Researcher: The target is a fibronectin type-III domain-containing protein from Dreissena polymorpha: MECTLDLGYTVEKCQEGLYFWEKVPGMPMCKSIIVTGLKTGVKFKFRVMAENIYGIGEPLETDFPVLVKNRFGEIMLFF

The starting antibody Fv, numbered sequentially along each chain, is: VH: QVQLVQSGAEVKKPGSSVKVSCKASGGTFSTSHIHWVRQAPGQGLEWIGRIFPENGITNYNQKFKGRATITADKSTSTAYMELSSLRSEDTAVYYCARPSPKSIDTLGYWGQGTLVTVSS VL: QIQLTQSPSSLSASVGDRVTITCSASSSVRFIYWYQQKPGKAPKAWIYYTRYLESGVPSRFSGSGSGTDYTLTISSLQPEDFATYYCQQVHGEDITFGGGTKVEIK

Folding the sequences together gives this model.
């Protein structure tokens, strides 16, 4: 797991087909996050960007939508 | 290789409707949005709406709500845009477009355009 | 619905000039996307996520901005850069384009 001292990550989600990007709460300092509050049985795309007070790195989108299978509406996202 | 091939030019009278087709090849049809954008002669780009073919969910620019209808046929990988109650100001080139692989916010693949002329 | 206002609507410039085009949003947006369009052709995606160049776009192009104010800059205008440039944004369910900026030879 890659962690940074000076750089947080902003994670945004977009439910497949809805075209609406929404910030995932939190700002992980490492290249992973557990995304909660998702609707089980629904697919989401994610985009991740490094961010600090000086600017925003290139956002990278997941290649494919990810199906939420977990009954608690959670996905572990590695980036 | 993603390609979008549109139906041919149309000449229509005011008050009528037009239905433009957009056949997609390459990539995944059902899980990628198809957008429609028009451009009147000498004017800018105007987003009409989009469809997500997998579930049929559409979104429209409010300007066209009630007049534009976007549909998709997964079996033929073809999207359609129908515009009703045509007026002369609807004369434009109509494009279909698909998102870029780097960002769904970017329209990276465009059809060749379909000229629709509305005249009496 | 967020409106994008481009300025200028047109400009004339000479080869080698530095050209700056602005795109102002009616309220804050996260990113702006730029397209180049030549007469008779479909638009081409040019800059994504405000400042990243699409494949094949020359390094003389740059994008910048945040909030409501964004720019596209050509550091040294070349003959192939004479075109119309459009900004675009996505907010919620809507996509909107700016009115375009036509860059013409002087």
């Amino acid at each position: 797991m890659e962690c940074t001292l000076d750089l947080g990550y902003t994670v945004e989600k977009c439910q497949e087909g809805l075209y609406f990007w929404e910030k995932v709460p939190g700002m992980p300092m490492c290249k992973s996050i557990i995304v909660t509050g998702l609707k089980t049985g629904v697919k989401f795309k994610f985009r991740v960007m490094a961010e600090n007070i000086y600017g925003i790195g290139e956002p990278l989108e997941t290649d494919f939508p990810v199906l939420v299978k977990n009954r608690f509406g959670e996905i572990m996202l590695f980036f | 290789q993603v390609q979008l091939v549109q139906s041919g030019a149309e000449v229509k009278k005011p008050g009528s409707s037009v239905k433009v087709s957009c056949k997609a090849s390459g990539g995944t049809f059902s899980t990628s949005h198809i957008h429609w954008v028009r451009q009147a002669p000498g004017q800018g780009l105007e987003w009409i709406g989009r469809i997500f073919p997998e579930n049929g969910i559409t979104n429209y620019n409010q300007k066209f709500k009630g007049r534009a209808t976007i549909t998709a046929d997964k079996s033929t990988s073809t999207a359609y845009m129908e515009l009703s109650s045509l007026r002369s100001e609807d004369t434009a080139v109509y494009y279909c477009a698909r998102p870029s692989p780097k960002s769904i916010d970017t329209l990276g693949y465009w059809g060749q355009g379909t000229l629709v002329t509305v005249s009496s | 619905q967020i409106q994008l206002t481009q300025s200028p609507s047109s400009l004339s410039a000479s080869v080698g000039d530095r050209v700056t085009i602005t795109c102002s949003a009616s309220s804050s947006v996260r990113f702006i996307y730029w397209y180049q369009q030549k007469p008779g052709k479909a638009p081409k995606a040019w800059i994504y996520y405000t400042r990243y160049l699409e494949s094949g776009v020359p390094s003389r192009f740059s994008g910048s901005g945040s909030g409501t104010d964004y720019t596209l800059t050509i550091s040294s205008l070349q003959p192939e850069d004479f075109a119309t440039y459009y900004c675009q944004q996505v907010h919620g369910e809507d996509i909107t384009f700016g009115g375009g900026t036509k860059v013409e030879i002087k």

Modeller: All structures and outcomes here are computed rather than measured, with each effect drawn from a comparison of predicted interfaces.

Researcher: Summarise what VH I104M together with VL R30Y does to binding.

Modeller: Predicted binding is essentially unaltered, so the starting design remains the parent. In CDR-H3, Met104 keeps the isoleucine's backbone hydrogen bonds to target Tyr19 and Glu61 and its packing against Tyr19 and Trp21, and also reaches Cys14. In CDR-L1, Tyr30 trades salt bridges with target Glu12 and Glu51 for contact with Ile56. The mutations could each be neutral, or could cancel out.

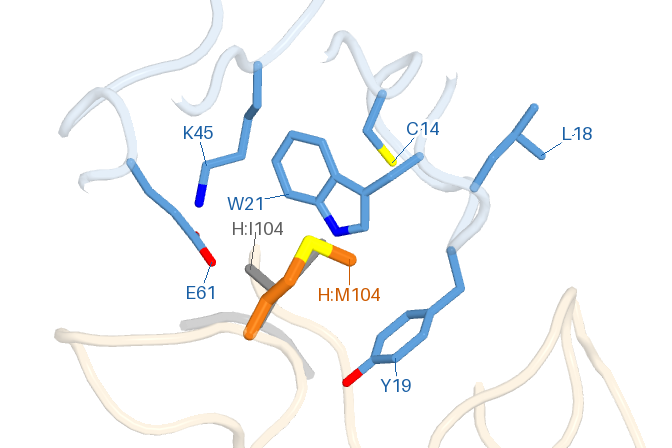
VH I104M is shown with the old side chain gray, the new one orange, and target residues including Cys14, Tyr19 and Trp21 blue. In every panel, a dashed line is a polar contact in that particular model; the text goes by what most predictions agree on, which may be fewer bonds.

Researcher: Does pairing VL R30Y with VL Y52K strengthen the hold on the target?

Modeller: No, predicted binding gets far weaker. In the parent, VL Arg30 pairs with two target glutamates, while Tyr52 in CDR-L2 lies against target Glu58 and hydrogen-bonds to its backbone. The mutant cannot be placed reliably, so its contacts are unknown, and neither mutation can take the blame alone.

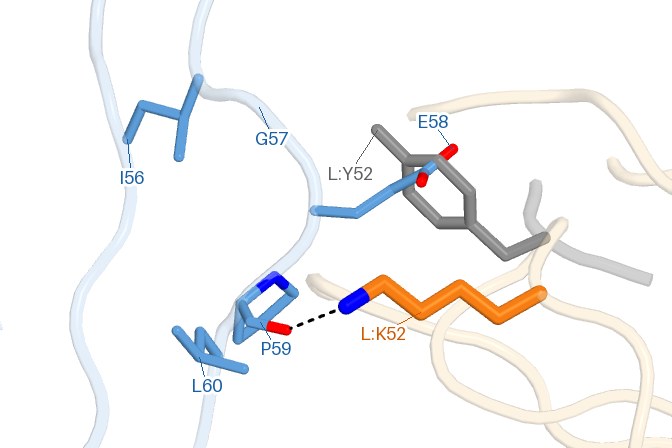
VL Y52K is shown near target Gly57, Glu58 and Pro59.

Researcher: Say we put F31E into VL. Gain, loss, or no real change?

Modeller: A large predicted loss. Phe31 in CDR-L1 rests against target Pro59, and with glutamate there is no dependable binding arrangement. Aromatic rings pack well on proline, so a charged side chain is probably a poor substitute.

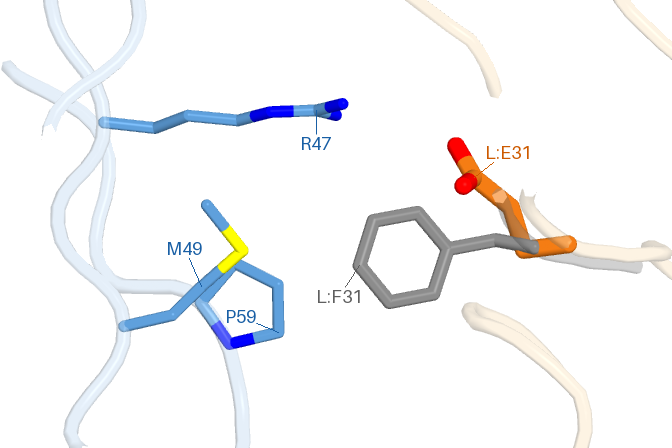
VL F31E is shown with target Arg47, Met49 and Pro59.

Researcher: Which direction does affinity move with VL G92R?

Modeller: It is predicted to stay put. Gly92 in CDR-L3 only grazes target Tyr19 and Phe20, whereas arginine lies against Phe20. That added contact may be too modest to repay the cost of ordering a long, flexible side chain.

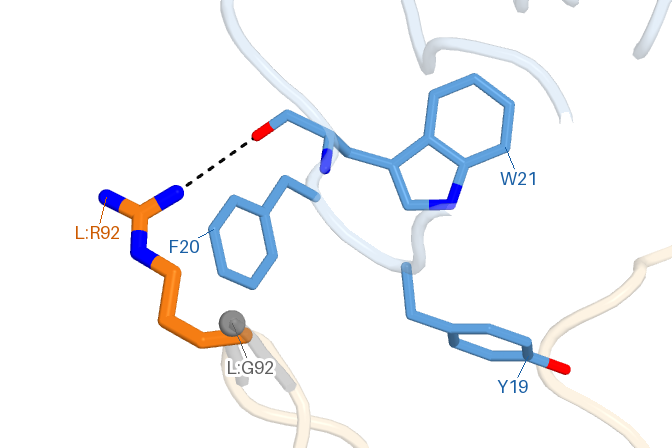
VL G92R is shown beside target Tyr19, Phe20 and Trp21.

Researcher: Does VL Y52K on its own make the binder stick better?

Modeller: No, modelled binding stays roughly where it was. Lysine still lies along target Glu58, and its hydrogen bond goes to the backbone of Pro59 instead. Elsewhere, new contacts with target Glu16 and Lys45 accompany lost hydrogen bonds to Trp21 and Glu58. The earlier double mutant's drop therefore seems to involve VL R30Y, alone or in combination.

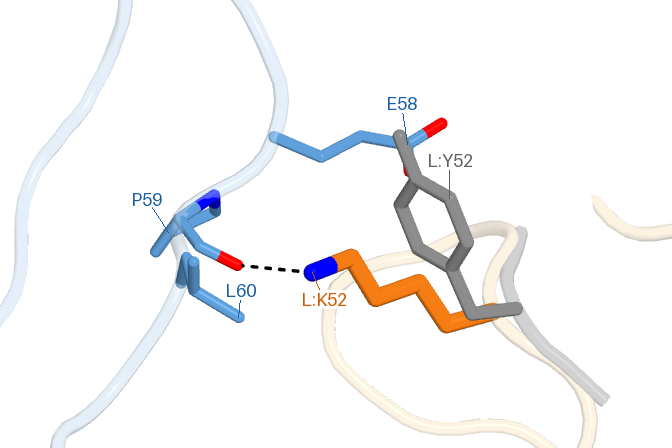
VL Y52K is shown near target Glu58 and Pro59, with the old binder laid onto the new pose.

Researcher: Comment on whether VH D105E favours or disfavours binding.

Modeller: It favours binding in the prediction, and this mutant becomes the parent. Asp105 in CDR-H3 forms a salt bridge with target Arg47 and a hydrogen bond with Trp21. Glutamate keeps only the bridge, while VL Glu93 gains packing against target Tyr19 and a hydrogen bond to its backbone. The extra methylene may let the charges pair while the neighbouring loops settle more comfortably.

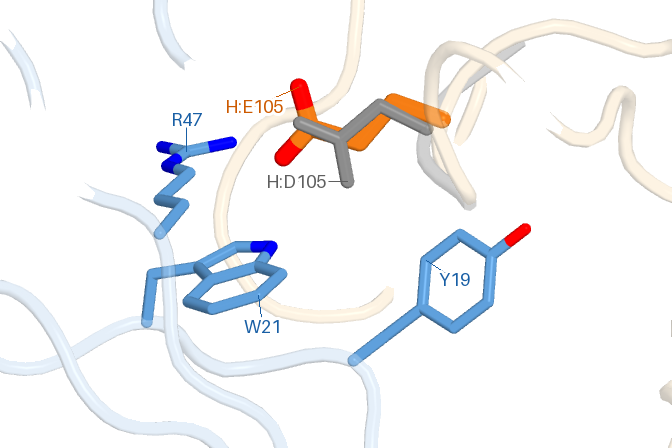
VH D105E is shown with target Tyr19, Trp21 and Arg47.

Researcher: What is the binding consequence of VH N55Y?

Modeller: Enhanced predicted binding, so it joins VH D105E in the parent. Asn55 in CDR-H2 has no consistent partner, but tyrosine both packs against and hydrogen-bonds to target Glu16. Nearby, VH Ile57 meets target Gly17, although VL Glu93 loses its contacts with target Tyr19. The larger side chain plausibly spans a gap that asparagine cannot.

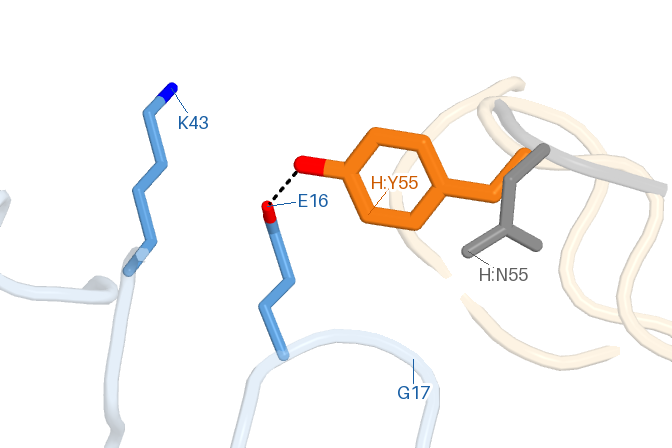
VH N55Y is shown with target Glu16, Gly17 and Lys43.

Researcher: Does VH F52I tighten the binder's grip?

Modeller: No, computed binding is much weaker. Phe52 in CDR-H2 covers target Glu16 and Gly17, while isoleucine touches only Gly17. VH His33 also loses a hydrogen bond to that glycine's backbone. A flat ring probably fits this stretch of target loop better than a branched side chain.

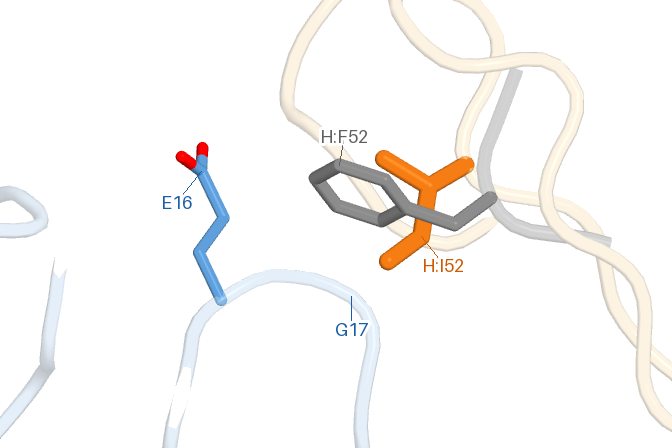
VH F52I is shown beside target Glu16 and Gly17.

Researcher: Suppose VH carries both R50T and S103Y. Gain, loss, or no real change?

Modeller: No real change is predicted. Thr50 in CDR-H2 contacts target Tyr19, as arginine does. Tyr103 in CDR-H3 gives up serine's hydrogen bond to target Glu61 and hardly engages the surface. VH Trp47 and Asn59 gain contact with target Tyr19, while VH Ile104 loses its backbone bond to it, so gains and losses may balance.

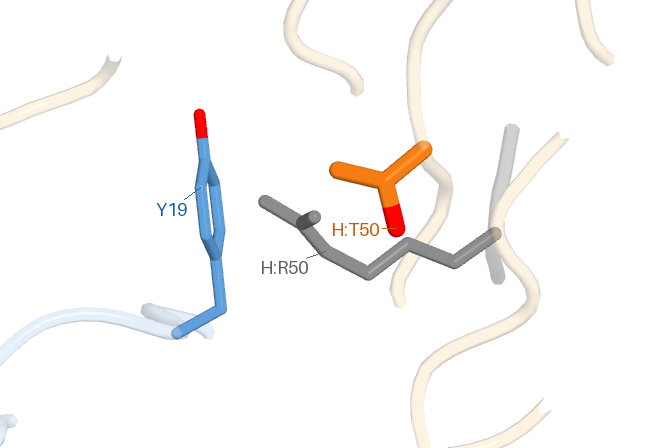
VH R50T is shown with target Tyr19.

Researcher: Which way does affinity go with VH H33N?

Modeller: Predicted affinity holds about level. Asn33 in CDR-H1 keeps histidine's contact with target Tyr19 but drops its hydrogen bond to the Gly17 backbone. VH Arg50 now bonds to that backbone, and VH His35 to target Tyr19, suggesting that neighbours can compensate.

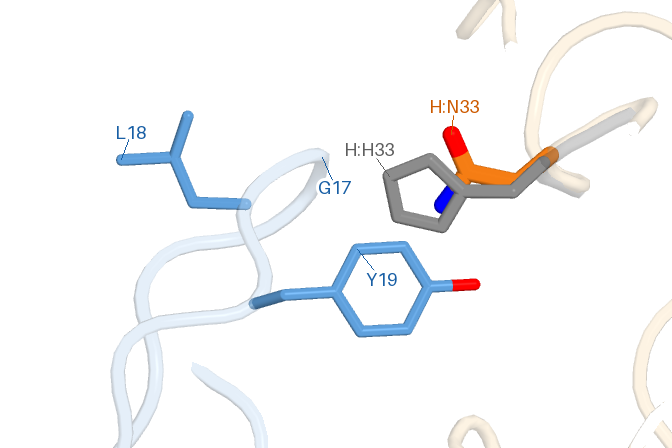
VH H33N is shown with target Gly17, Leu18 and Tyr19.

Researcher: In your view, does VH F52L improve binding?

Modeller: No, it makes predicted binding far worse. Leucine keeps the contact with target Glu16 but loses Gly17, and the hydrogen bond from VH His33 disappears again. Each aliphatic replacement covers only one of the two residues the ring covers, so hydrophobicity alone appears insufficient.

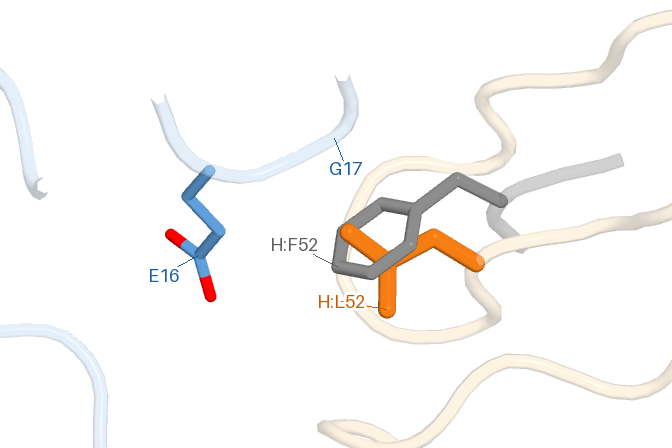
VH F52L is shown beside target Glu16 and Gly17.

Researcher: Does VH E105D combined with VL R51K favour or disfavour binding?

Modeller: The pair disfavours modelled binding. VH Asp105 still pairs with target Arg47, but Lys51 in CDR-L2 loses arginine's hydrogen bond to the backbone of target Ile56. Undoing the earlier favourable mutation probably contributes, and the lost bond may too, but their shares cannot be separated.

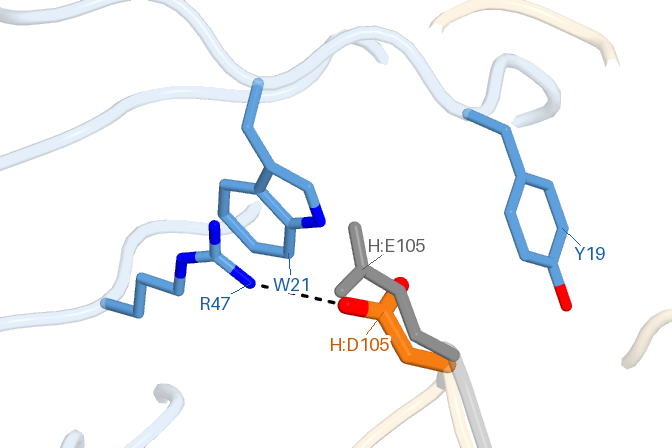
VH E105D is shown with target Tyr19, Trp21 and Arg47.

Researcher: Summarise the effect of VL Y52K on the current parent.

Modeller: Predicted binding is about the same. Lysine again preserves contact with target Glu58 and shifts the hydrogen bond to the backbone of Pro59. VL Tyr48 lets go of target Glu58 as VL Arg51 moves against it. The ring at VL position 52 looks dispensable in both backgrounds.

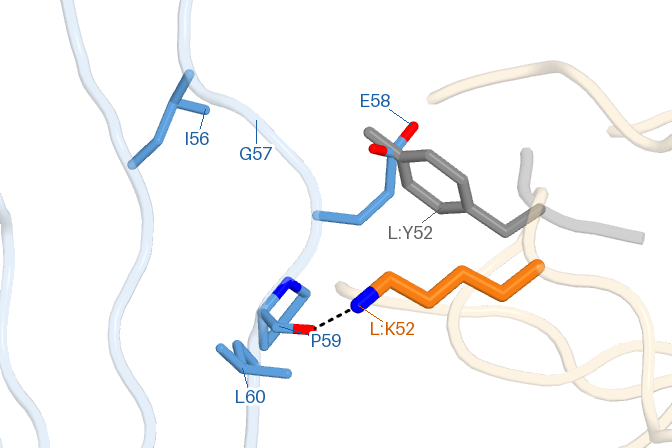
VL Y52K is shown along target Ile56 to Leu60.

Researcher: Say we combine VH R50N with VL Y48K. Is that a gain, a loss, or neither?

Modeller: Neither, by the prediction. VH Asn50 retains contact with target Tyr19. At VL framework position 48, lysine replaces tyrosine's hydrogen bond and packing with a salt bridge to the same target Glu58. VH Lys102 also pairs with target Asp63, but VH His35 and Ile104 each lose an interaction with target Tyr19. Those losses, or the cost of stripping water from charges, may offset the new bridges.

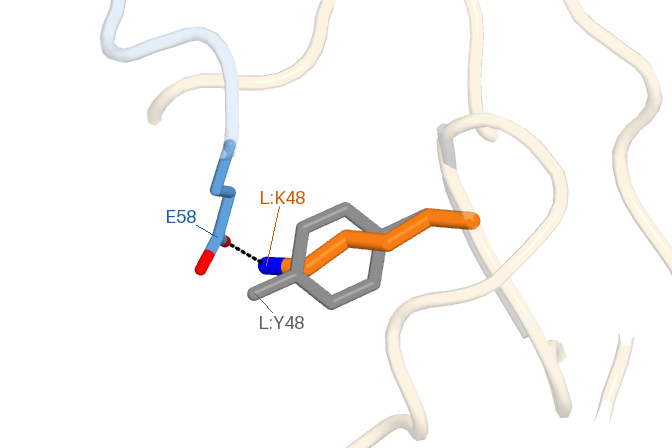
VL Y48K is shown with target Glu58.

Researcher: Where does affinity move with VL Y49I?

Modeller: Downward, as modelled. In the parent, Tyr49 in CDR-L2 hydrogen-bonds to target Arg47 and Glu61 and lies against Arg47 and Pro59. Isoleucine keeps only the proline contact, presumably because it has neither the ring's reach nor its hydroxyl.

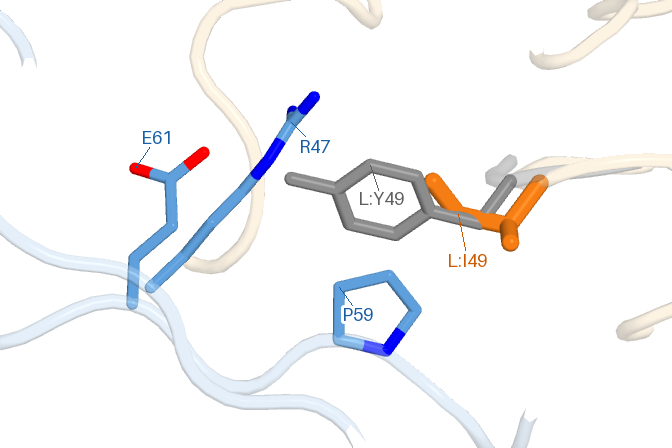
VL Y49I is shown with target Arg47, Pro59 and Glu61.

Researcher: Would VH E105V help the binder stick?

Modeller: No, binding is expected to be far worse. Valine cannot make glutamate's salt bridge to target Arg47, and the mutant's placement is too uncertain to describe new contacts. Since both aspartate and glutamate support that bridge, losing the negative charge is a likely cause.

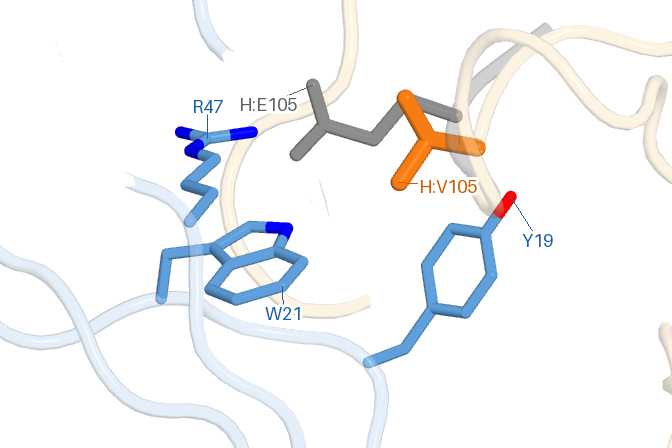
VH E105V is laid onto the parent's pose, beside target Tyr19, Trp21 and Arg47.

Researcher: Comment on whether VH S103N plus VH I104M favours or disfavours binding.

Modeller: The pair favours predicted binding, and both pass into the parent. VH Asn103 gives up serine's hydrogen bond to target Glu61. VH Met104 keeps both backbone bonds and extends its packing from target Tyr19 and Trp21 to Cys14 and Glu61. VH Glu105 gains contact with target Trp21, though VL Tyr49 loses its hydrogen bonds. Flexible methionine may fill this site better, but neither mutation appears alone, so the credit belongs to the pair.

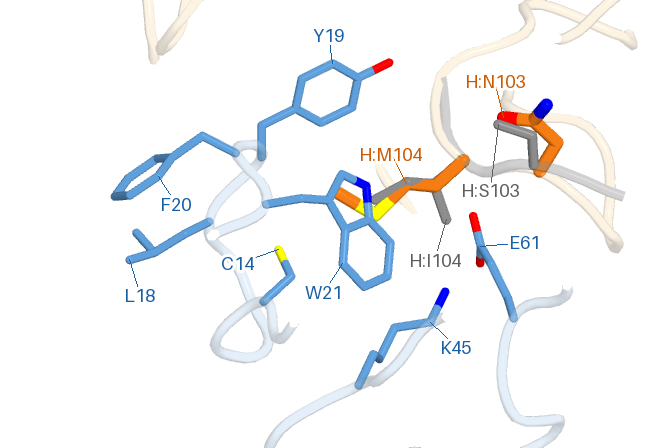
VH S103N and I104M are shown with target residues including Cys14, Tyr19, Trp21 and Glu61.

Researcher: Does VH F52Y strengthen binding?

Modeller: No, predicted binding stays roughly where it was, and the parent is kept. Tyrosine covers target Glu16 and Gly17 as phenylalanine does, and adds a hydrogen bond to Glu16 without evident benefit. Set beside isoleucine and leucine, this suggests that the ring is what matters.

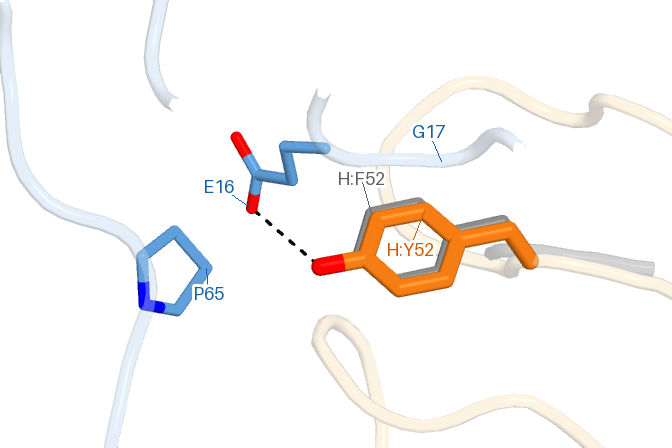
VH F52Y is shown with target Glu16, Gly17 and Pro65.

Researcher: Which design ranks best overall?

Modeller: The one carrying VH N55Y, S103N, I104M and D105E, with VL unchanged. Its predicted binding is far better than the starting design's, with moderate confidence in the modelled interface. Its sequence is: VH: QVQLVQSGAEVKKPGSSVKVSCKASGGTFSTSHIHWVRQAPGQGLEWIGRIFPEYGITNYNQKFKGRATITADKSTSTAYMELSSLRSEDTAVYYCARPSPKNMETLGYWGQGTLVTVSS VL: QIQLTQSPSSLSASVGDRVTITCSASSSVRFIYWYQQKPGKAPKAWIYYTRYLESGVPSRFSGSGSGTDYTLTISSLQPEDFATYYCQQVHGEDITFGGGTKVEIK

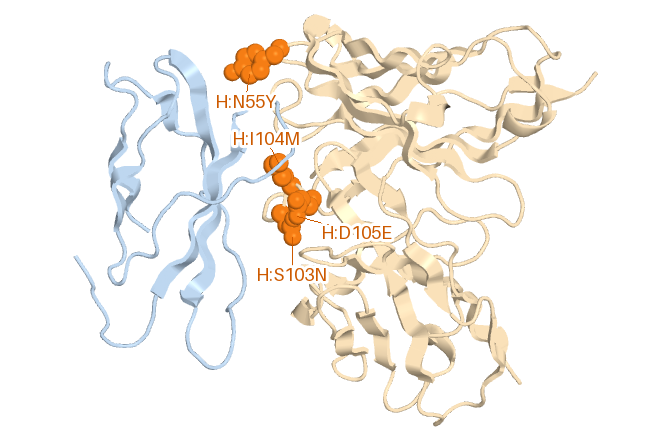
The whole final complex is shown with the target pale blue, the binder pale orange, and side chains that differ from the start as orange spheres.

Researcher: What does this target want from a binder?

Modeller: The predictions favour aromatic cover over target Glu16 and Gly17, from phenylalanine or tyrosine at VH 52 and tyrosine at VH 55. They favour an acid at VH 105 facing target Arg47, preferably glutamate. Beside it, a hydrophobic VH 104 packs against target Tyr19 and Trp21, with methionine preferred when accompanied by VH Asn103. Around target Pro59, they favour keeping the rings of VL Phe31 and Tyr49.

VH 33 and 50 and VL 48, 52 and 92 accept some substitutions without predicted gain, so an extra contact or salt bridge is not enough in itself. VL Arg30 and Arg51 are safer retained, although the evidence comes only from double mutants. The predictions argue against branched aliphatic residues at VH 52 or VL 49, an acid at VL 31, combining VL R30Y with Y52K, and replacing the acid at VH 105 with valine.